Mutating a minibinder against a GNAT family acetyltransferase

The target is an acetyltransferase (GNAT) family protein from Flavobacteriaceae, or possibly one domain of it: MIRLAKLLEIPDILTITQACSKSMIDQGIYQWNEFYPSREAFEKDVARKELYVLEENDKIIGTIVVSTHMDKEYDSISWLTPNKNNIYIHRLAVDPQEQKKGYAKELMDFAEDYARKGGFISVRLDTFSKNGRNNKLYRARGYKAVGDIYFTKQSRFPFYCYELIL

The starting binder has 69 residues: SEEELRKRLKRLAEKLRAEAEKDGEKEAAKVAKLDGEEYYFVYSAENSNKVVVYTEDNEKFEVELKKKN

The site lies on target helices and combines nonpolar L7, L8, V46 and A47 with acidic E40 and E43 and basic K44 and R48. The binder meets it with a sheet and nearby loops. Binder E27 and A29 sit at the leucine end, V42 and Y54 face the acidic pair, and V31, E38, Y40, E56 and N58 gather around the basic pair.

Every structure and change in binding here is computed rather than measured. Each design is made from the current lead, the best so far, and compared with it.

Introducing Y40->H into the starting binder sharply lowers its predicted affinity. The tyrosine, on strand 2, rests against target K44 and R48 and hydrogen-bonds to R48. With histidine, the binder has no reliable placement, perhaps because a smaller, more polar ring covers those long side chains poorly.

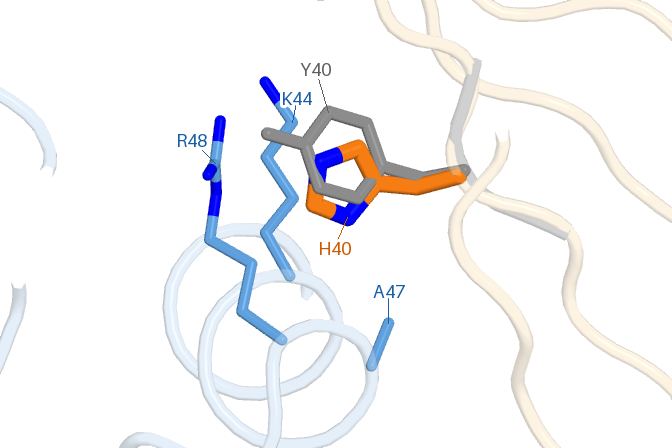
Y40->H overlaid on the earlier pose, with the old side chain gray, the new one orange, and target K44, A47 and R48 blue. Dashes in these pictures mark polar contacts in a single prediction; only those that persist from model to model count as bonds in the text.

In the predictions, E27->M appears to boost binding. This loop residue lies against target L7 and L8 both before and after. Methionine may suit the leucines better than a long, charged glutamate does, although the contacts show no difference. This design becomes the current lead.

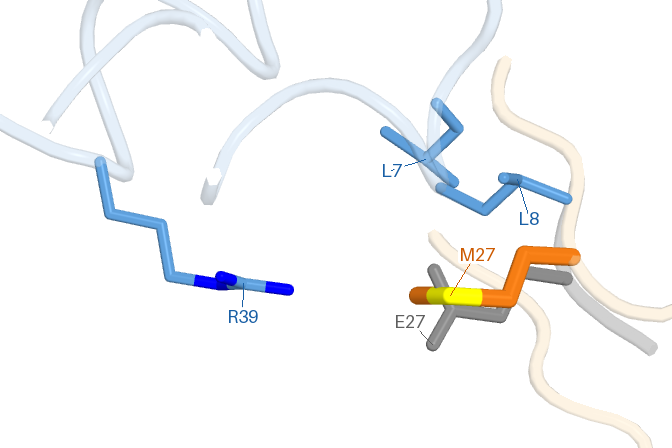
E27->M with target L7, L8 and R39.

The M27->D variant is predicted to bind better still and takes over as the current lead. The shorter aspartate keeps target L8 but leaves L7, and binder A29 also loses L7. Greasiness alone therefore cannot explain position 27, and how the side chain fits the loop may matter more.

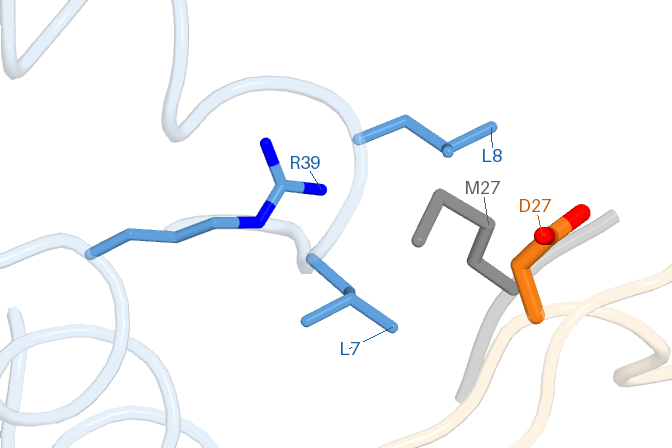
M27->D with target L7, L8 and R39.

Introducing Y54->R lowers the predicted affinity. On strand 3, tyrosine touches target E40 and hydrogen-bonds to E43. Arginine adds a salt bridge to E40 but gives up the E43 bond, while binder D27 and A29 come against target L7. An added charge pair, it seems, need not pay for what changes around it.

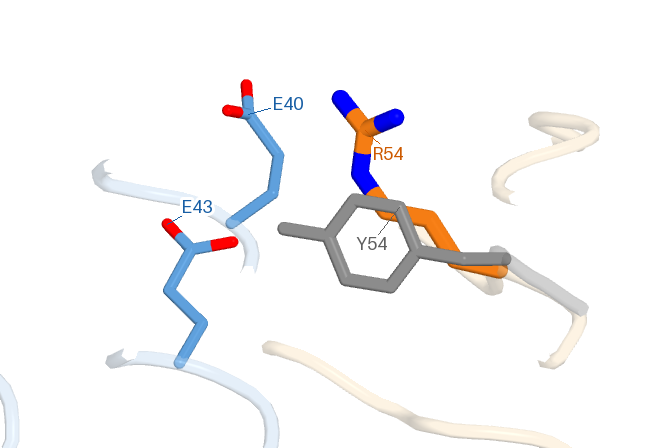
Y54->R with target E40 and E43.

As modelled, A29->T appears to compromise binding severely. This strand 1 alanine nestles against target V46 and A47, and the threonine version finds no dependable pose. A likely reading is that the space fits a methyl group but not a branched, polar side chain.

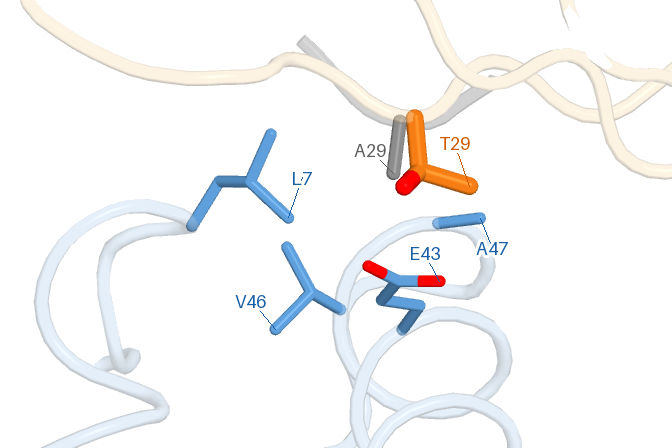
A29->T overlaid on the earlier pose, with target L7, E43, V46 and A47.

The A28->V + Y40->L + D57->E variant is predicted to bind far worse. In the current lead, A28 grazes target L7, D57 has no lasting contact, and Y40 covers target K44, A47 and R48. The new complex is too uncertain to read. Losing the aromatic ring is a plausible cause, but no mutation is isolated.

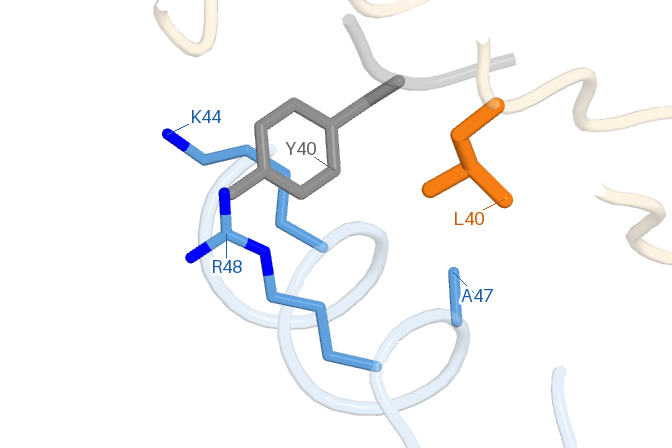
Y40->L with target K44, A47 and R48.

Introducing E56->D leaves the predicted affinity about the same. Either acid in this loop makes a backbone hydrogen bond to target K44 and a salt bridge with R48, so the shorter side chain seems to reach well enough. The current lead keeps E56.

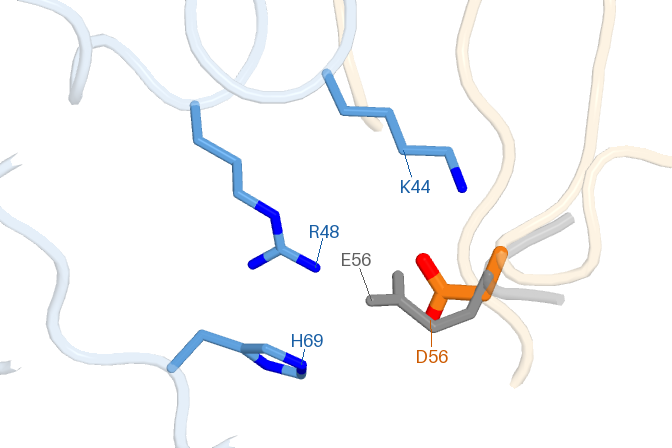
E56->D with target K44, R48 and H69.

By the calculation, D27->H appears to weaken binding greatly. Histidine touches target L7 as well as L8, and binder A29 regains L7 too. These are the contacts that disappeared when aspartate came in, a reminder that touching more of the target need not improve a design.

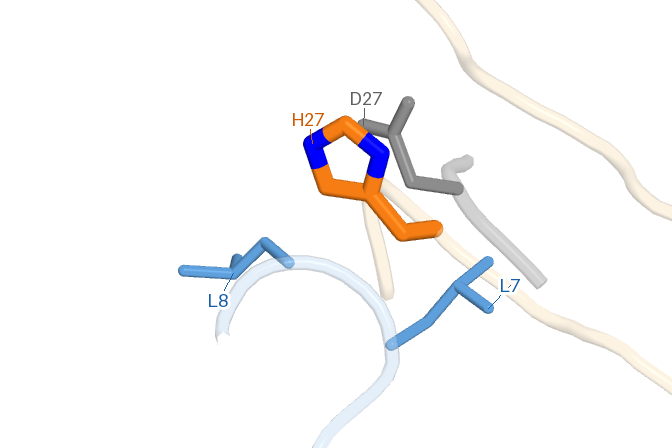
D27->H with target L7 and L8.

The A29->E + E56->Q + N58->Y variant is expected to bind much worse, and it cannot be placed with confidence. It puts a charge where alanine met target V46 and A47, neutralizes a partner of target R48, and replaces the strand 4 asparagine that hydrogen-bonded to target K44. Any of these could contribute.

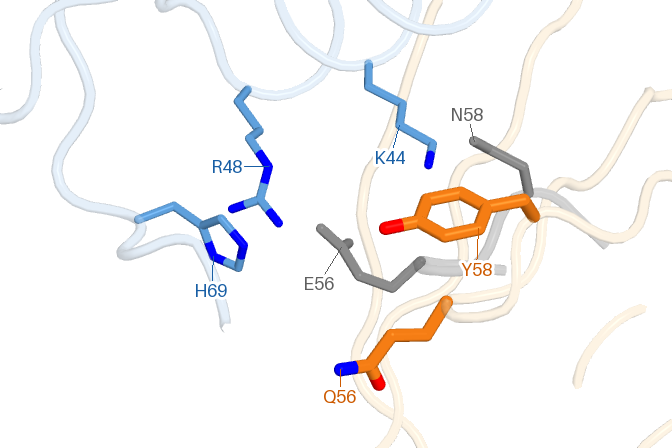
N58->Y + E56->Q overlaid on the earlier pose, with target K44, R48 and H69.

Introducing D27->I causes a large drop in predicted affinity. Where aspartate sat against target L8, isoleucine yields no trustworthy arrangement. Its nonpolar bulk may suit this loop poorly, even with leucines nearby.

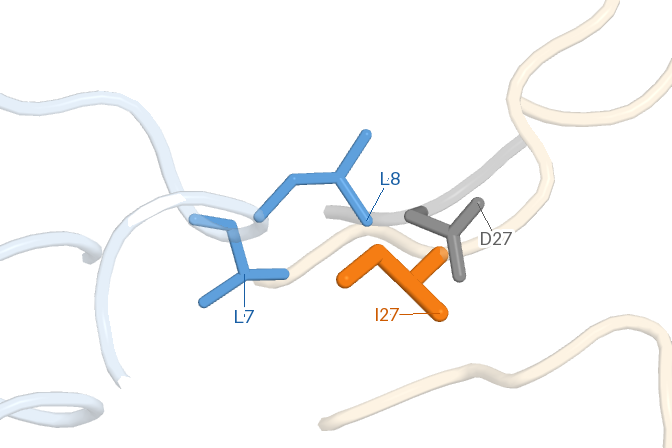
D27->I with target L7 and L8.

In the predictions, Y40->F + Y54->R + K68->L appears to strengthen binding. Phenylalanine still covers target K44, A47 and R48, without tyrosine's hydrogen bond. Binder R54 again trades the bond to target E43 for a salt bridge with E40, and loop position 68 has no stable contact either way. Since Y54->R alone fares worse, its companions seem to offset or alter its effect, but neither can be credited separately. All three mutations pass into the current lead.

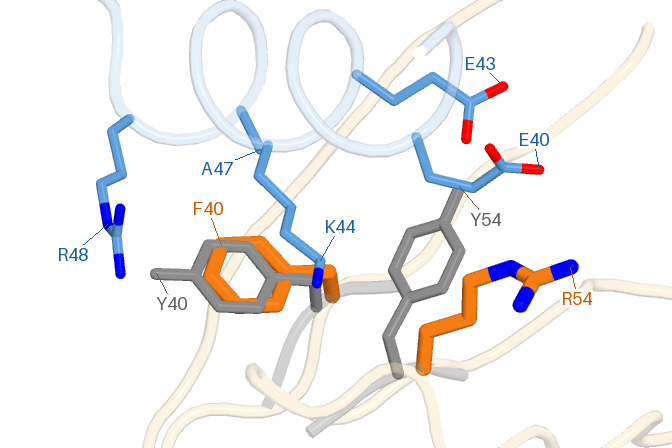
Y40->F + Y54->R with target E40, E43, K44, A47 and R48.

The D27->L variant is predicted to bind far worse. Leucine reaches target L7 as well as L8, but binder A29 loses target V46 and binder F40 loses target A47. Aspartate has now outdone larger residues of varied chemistry, which suggests that its compact shape, perhaps along with its charge, suits the loop.

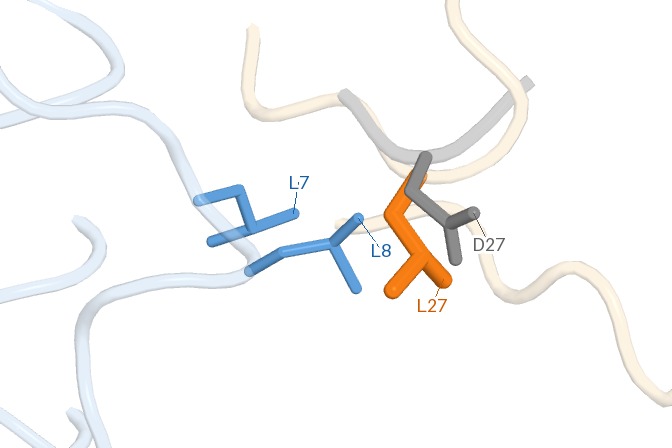
D27->L with target L7 and L8.

Introducing K7->A + K30->R + V31->A keeps the predicted affinity about level. Binder position 7, in helix 1, stays off the interface. On strand 1, K30 only brushes target A47, whereas R30 lies against the like-charged target K49. Binder A31 retains valine's contacts with target A47 and R48 and adds a backbone-to-backbone hydrogen bond with A47. Binder R54 gains a salt bridge to target E43, while binder A29, F40 and V42 lose target V46, A47 and E43, respectively. Gains and losses may cancel, and the current lead stands.

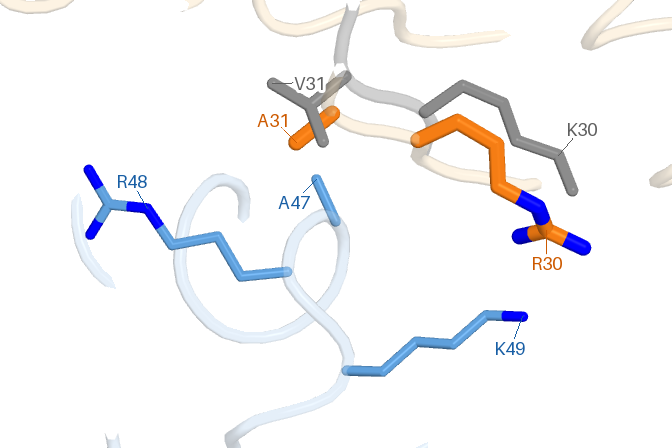
V31->A + K30->R with target A47, R48 and K49.

As modelled, A32->Q appears to compromise binding. Neither residue at this strand 1 position contacts the target steadily, so the effect is probably indirect. Binder D27 picks up target L7, while binder A29 and F40 slip off target V46 and A47, respectively.

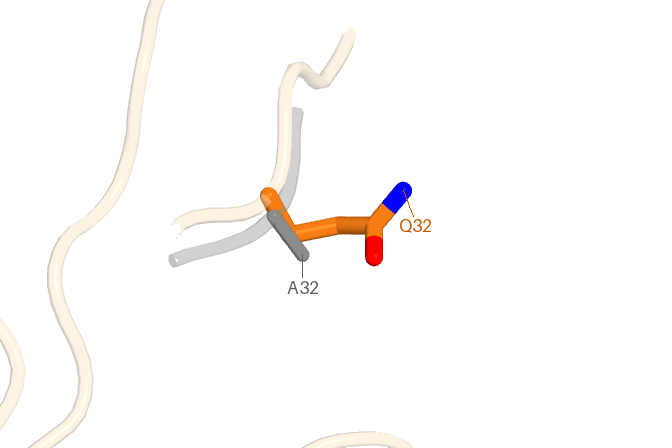
A32->Q, with no target residue near enough to draw.

The A29->E + E38->M + E56->H variant is predicted to bind far worse, with no reliable pose to inspect. In the current lead, E38 on strand 2 and E56 in its loop both form salt bridges with target R48. This design removes both acids and also puts a long, charged side chain where alanine fits against target V46 and A47. Either problem could be enough, and their shares cannot be separated.

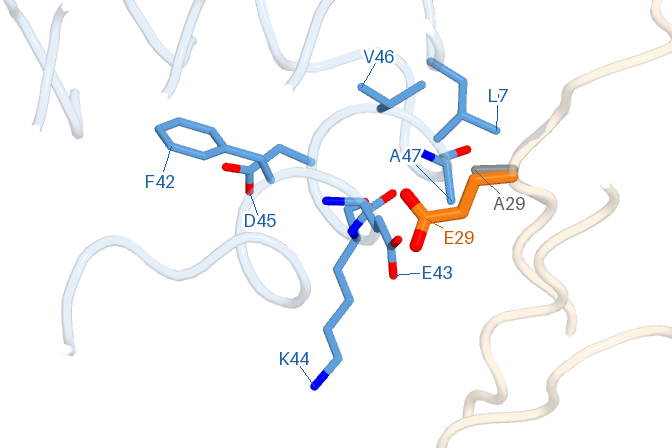
A29->E overlaid on the earlier pose, with target L7, E43, V46, A47 and their neighbors.

Introducing V31->G greatly lowers the predicted affinity. On strand 1, valine presses against target A47 and R48, but glycine only skims A47. The binder shifts, and its F40 loses target A47. Because alanine is tolerated here alongside other mutations, at least a methyl group may be needed for packing or to steady the strand.

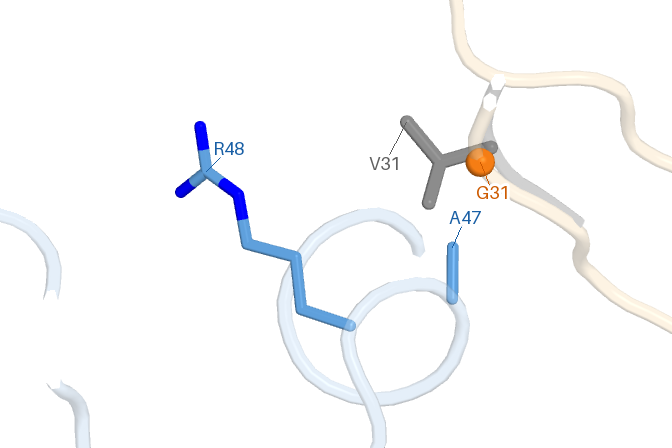
V31->G with target A47 and R48.

By the calculation, E56->F appears to damage binding severely. Glutamate makes a backbone hydrogen bond to target K44 and a salt bridge with R48, whereas the phenylalanine design settles into no convincing position. A bulky, uncharged ring cannot replace that charge pair. Together with the tolerance of aspartate, this suggests that the negative charge matters more than the exact length of the acid.

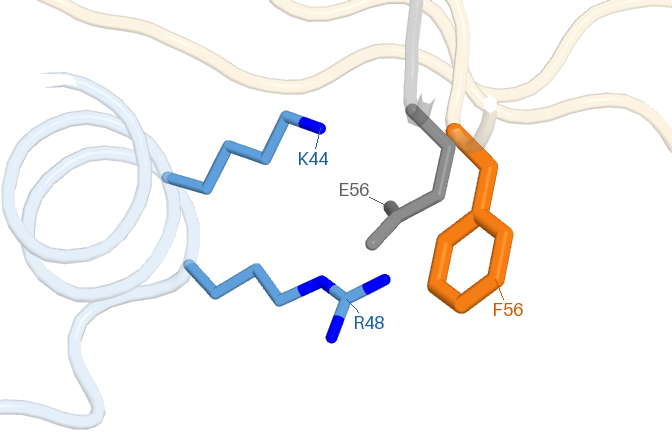
E56->F with target K44 and R48.

The K10->R variant is expected to bind about as well as the current lead. The swap preserves a positive charge on helix 1, where neither residue has a lasting contact with the target. Binder F40 loses target A47 at no evident cost, so that contact alone is unlikely to explain the setbacks in which it also disappears. The current lead keeps K10.

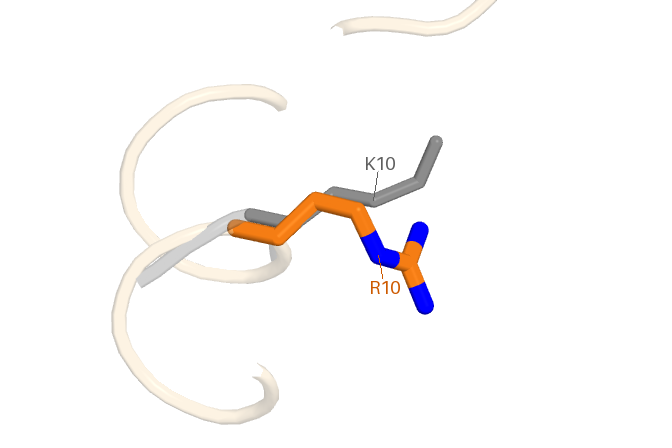
K10->R, with no target residue near enough to draw.

Introducing S48->P into the binder leaves its predicted affinity essentially unchanged. Neither serine nor proline engages the target steadily, and the loop seems to accept the stiffer residue, although binder F40 again comes away from target A47. The mutation is not carried forward.

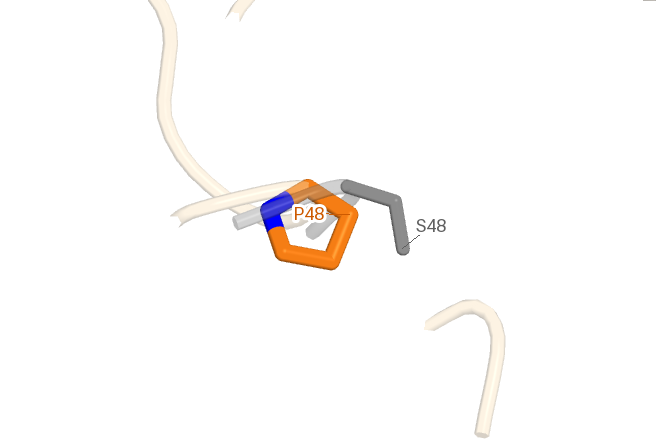
S48->P, with no target residue near enough to draw.

The best design overall carries E27->D + Y40->F + Y54->R + K68->L, has a confidently modelled interface, and is predicted to bind far better than the starting binder: SEEELRKRLKRLAEKLRAEAEKDGEKDAAKVAKLDGEEYFFVYSAENSNKVVVRTEDNEKFEVELKKLN

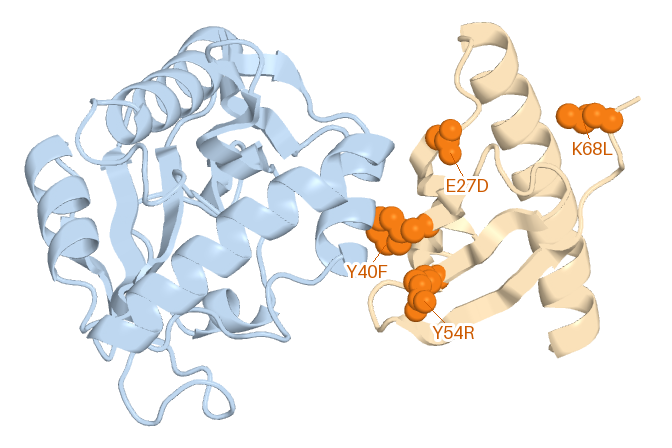
The whole final complex, with the target pale blue, the binder pale orange, and side chains that differ from the start as orange spheres.

The predictions favor a binder that surrounds target K44 and R48 with both packing and polar partners. Binder position 40 does best with a six-membered aromatic ring lying over them: phenylalanine serves without tyrosine's hydrogen bond, while designs carrying histidine or leucine fare badly. Position 56 calls for an acid, either glutamate or aspartate, to pair with target R48. Binder E38 supplies a second salt bridge to R48, and binder N58 and the backbones of T55 and E56 hydrogen-bond to target K44, though E38 and N58 are never changed alone.

Against target V46 and A47, the predictions favor small nonpolar side chains, with alanine at binder position 29 and valine, or possibly alanine, at 31. Beside target L8, compact aspartate is the best residue tried at binder position 27. At the acidic end, binder V42 rests on target E43 and binder R54 pairs with target E40, but that arginine is favored only in the company of Y40->F + K68->L. The changes to avoid are added bulk at 27 or 29, glycine at 31, glutamine at 32, and loss of the acid at 56.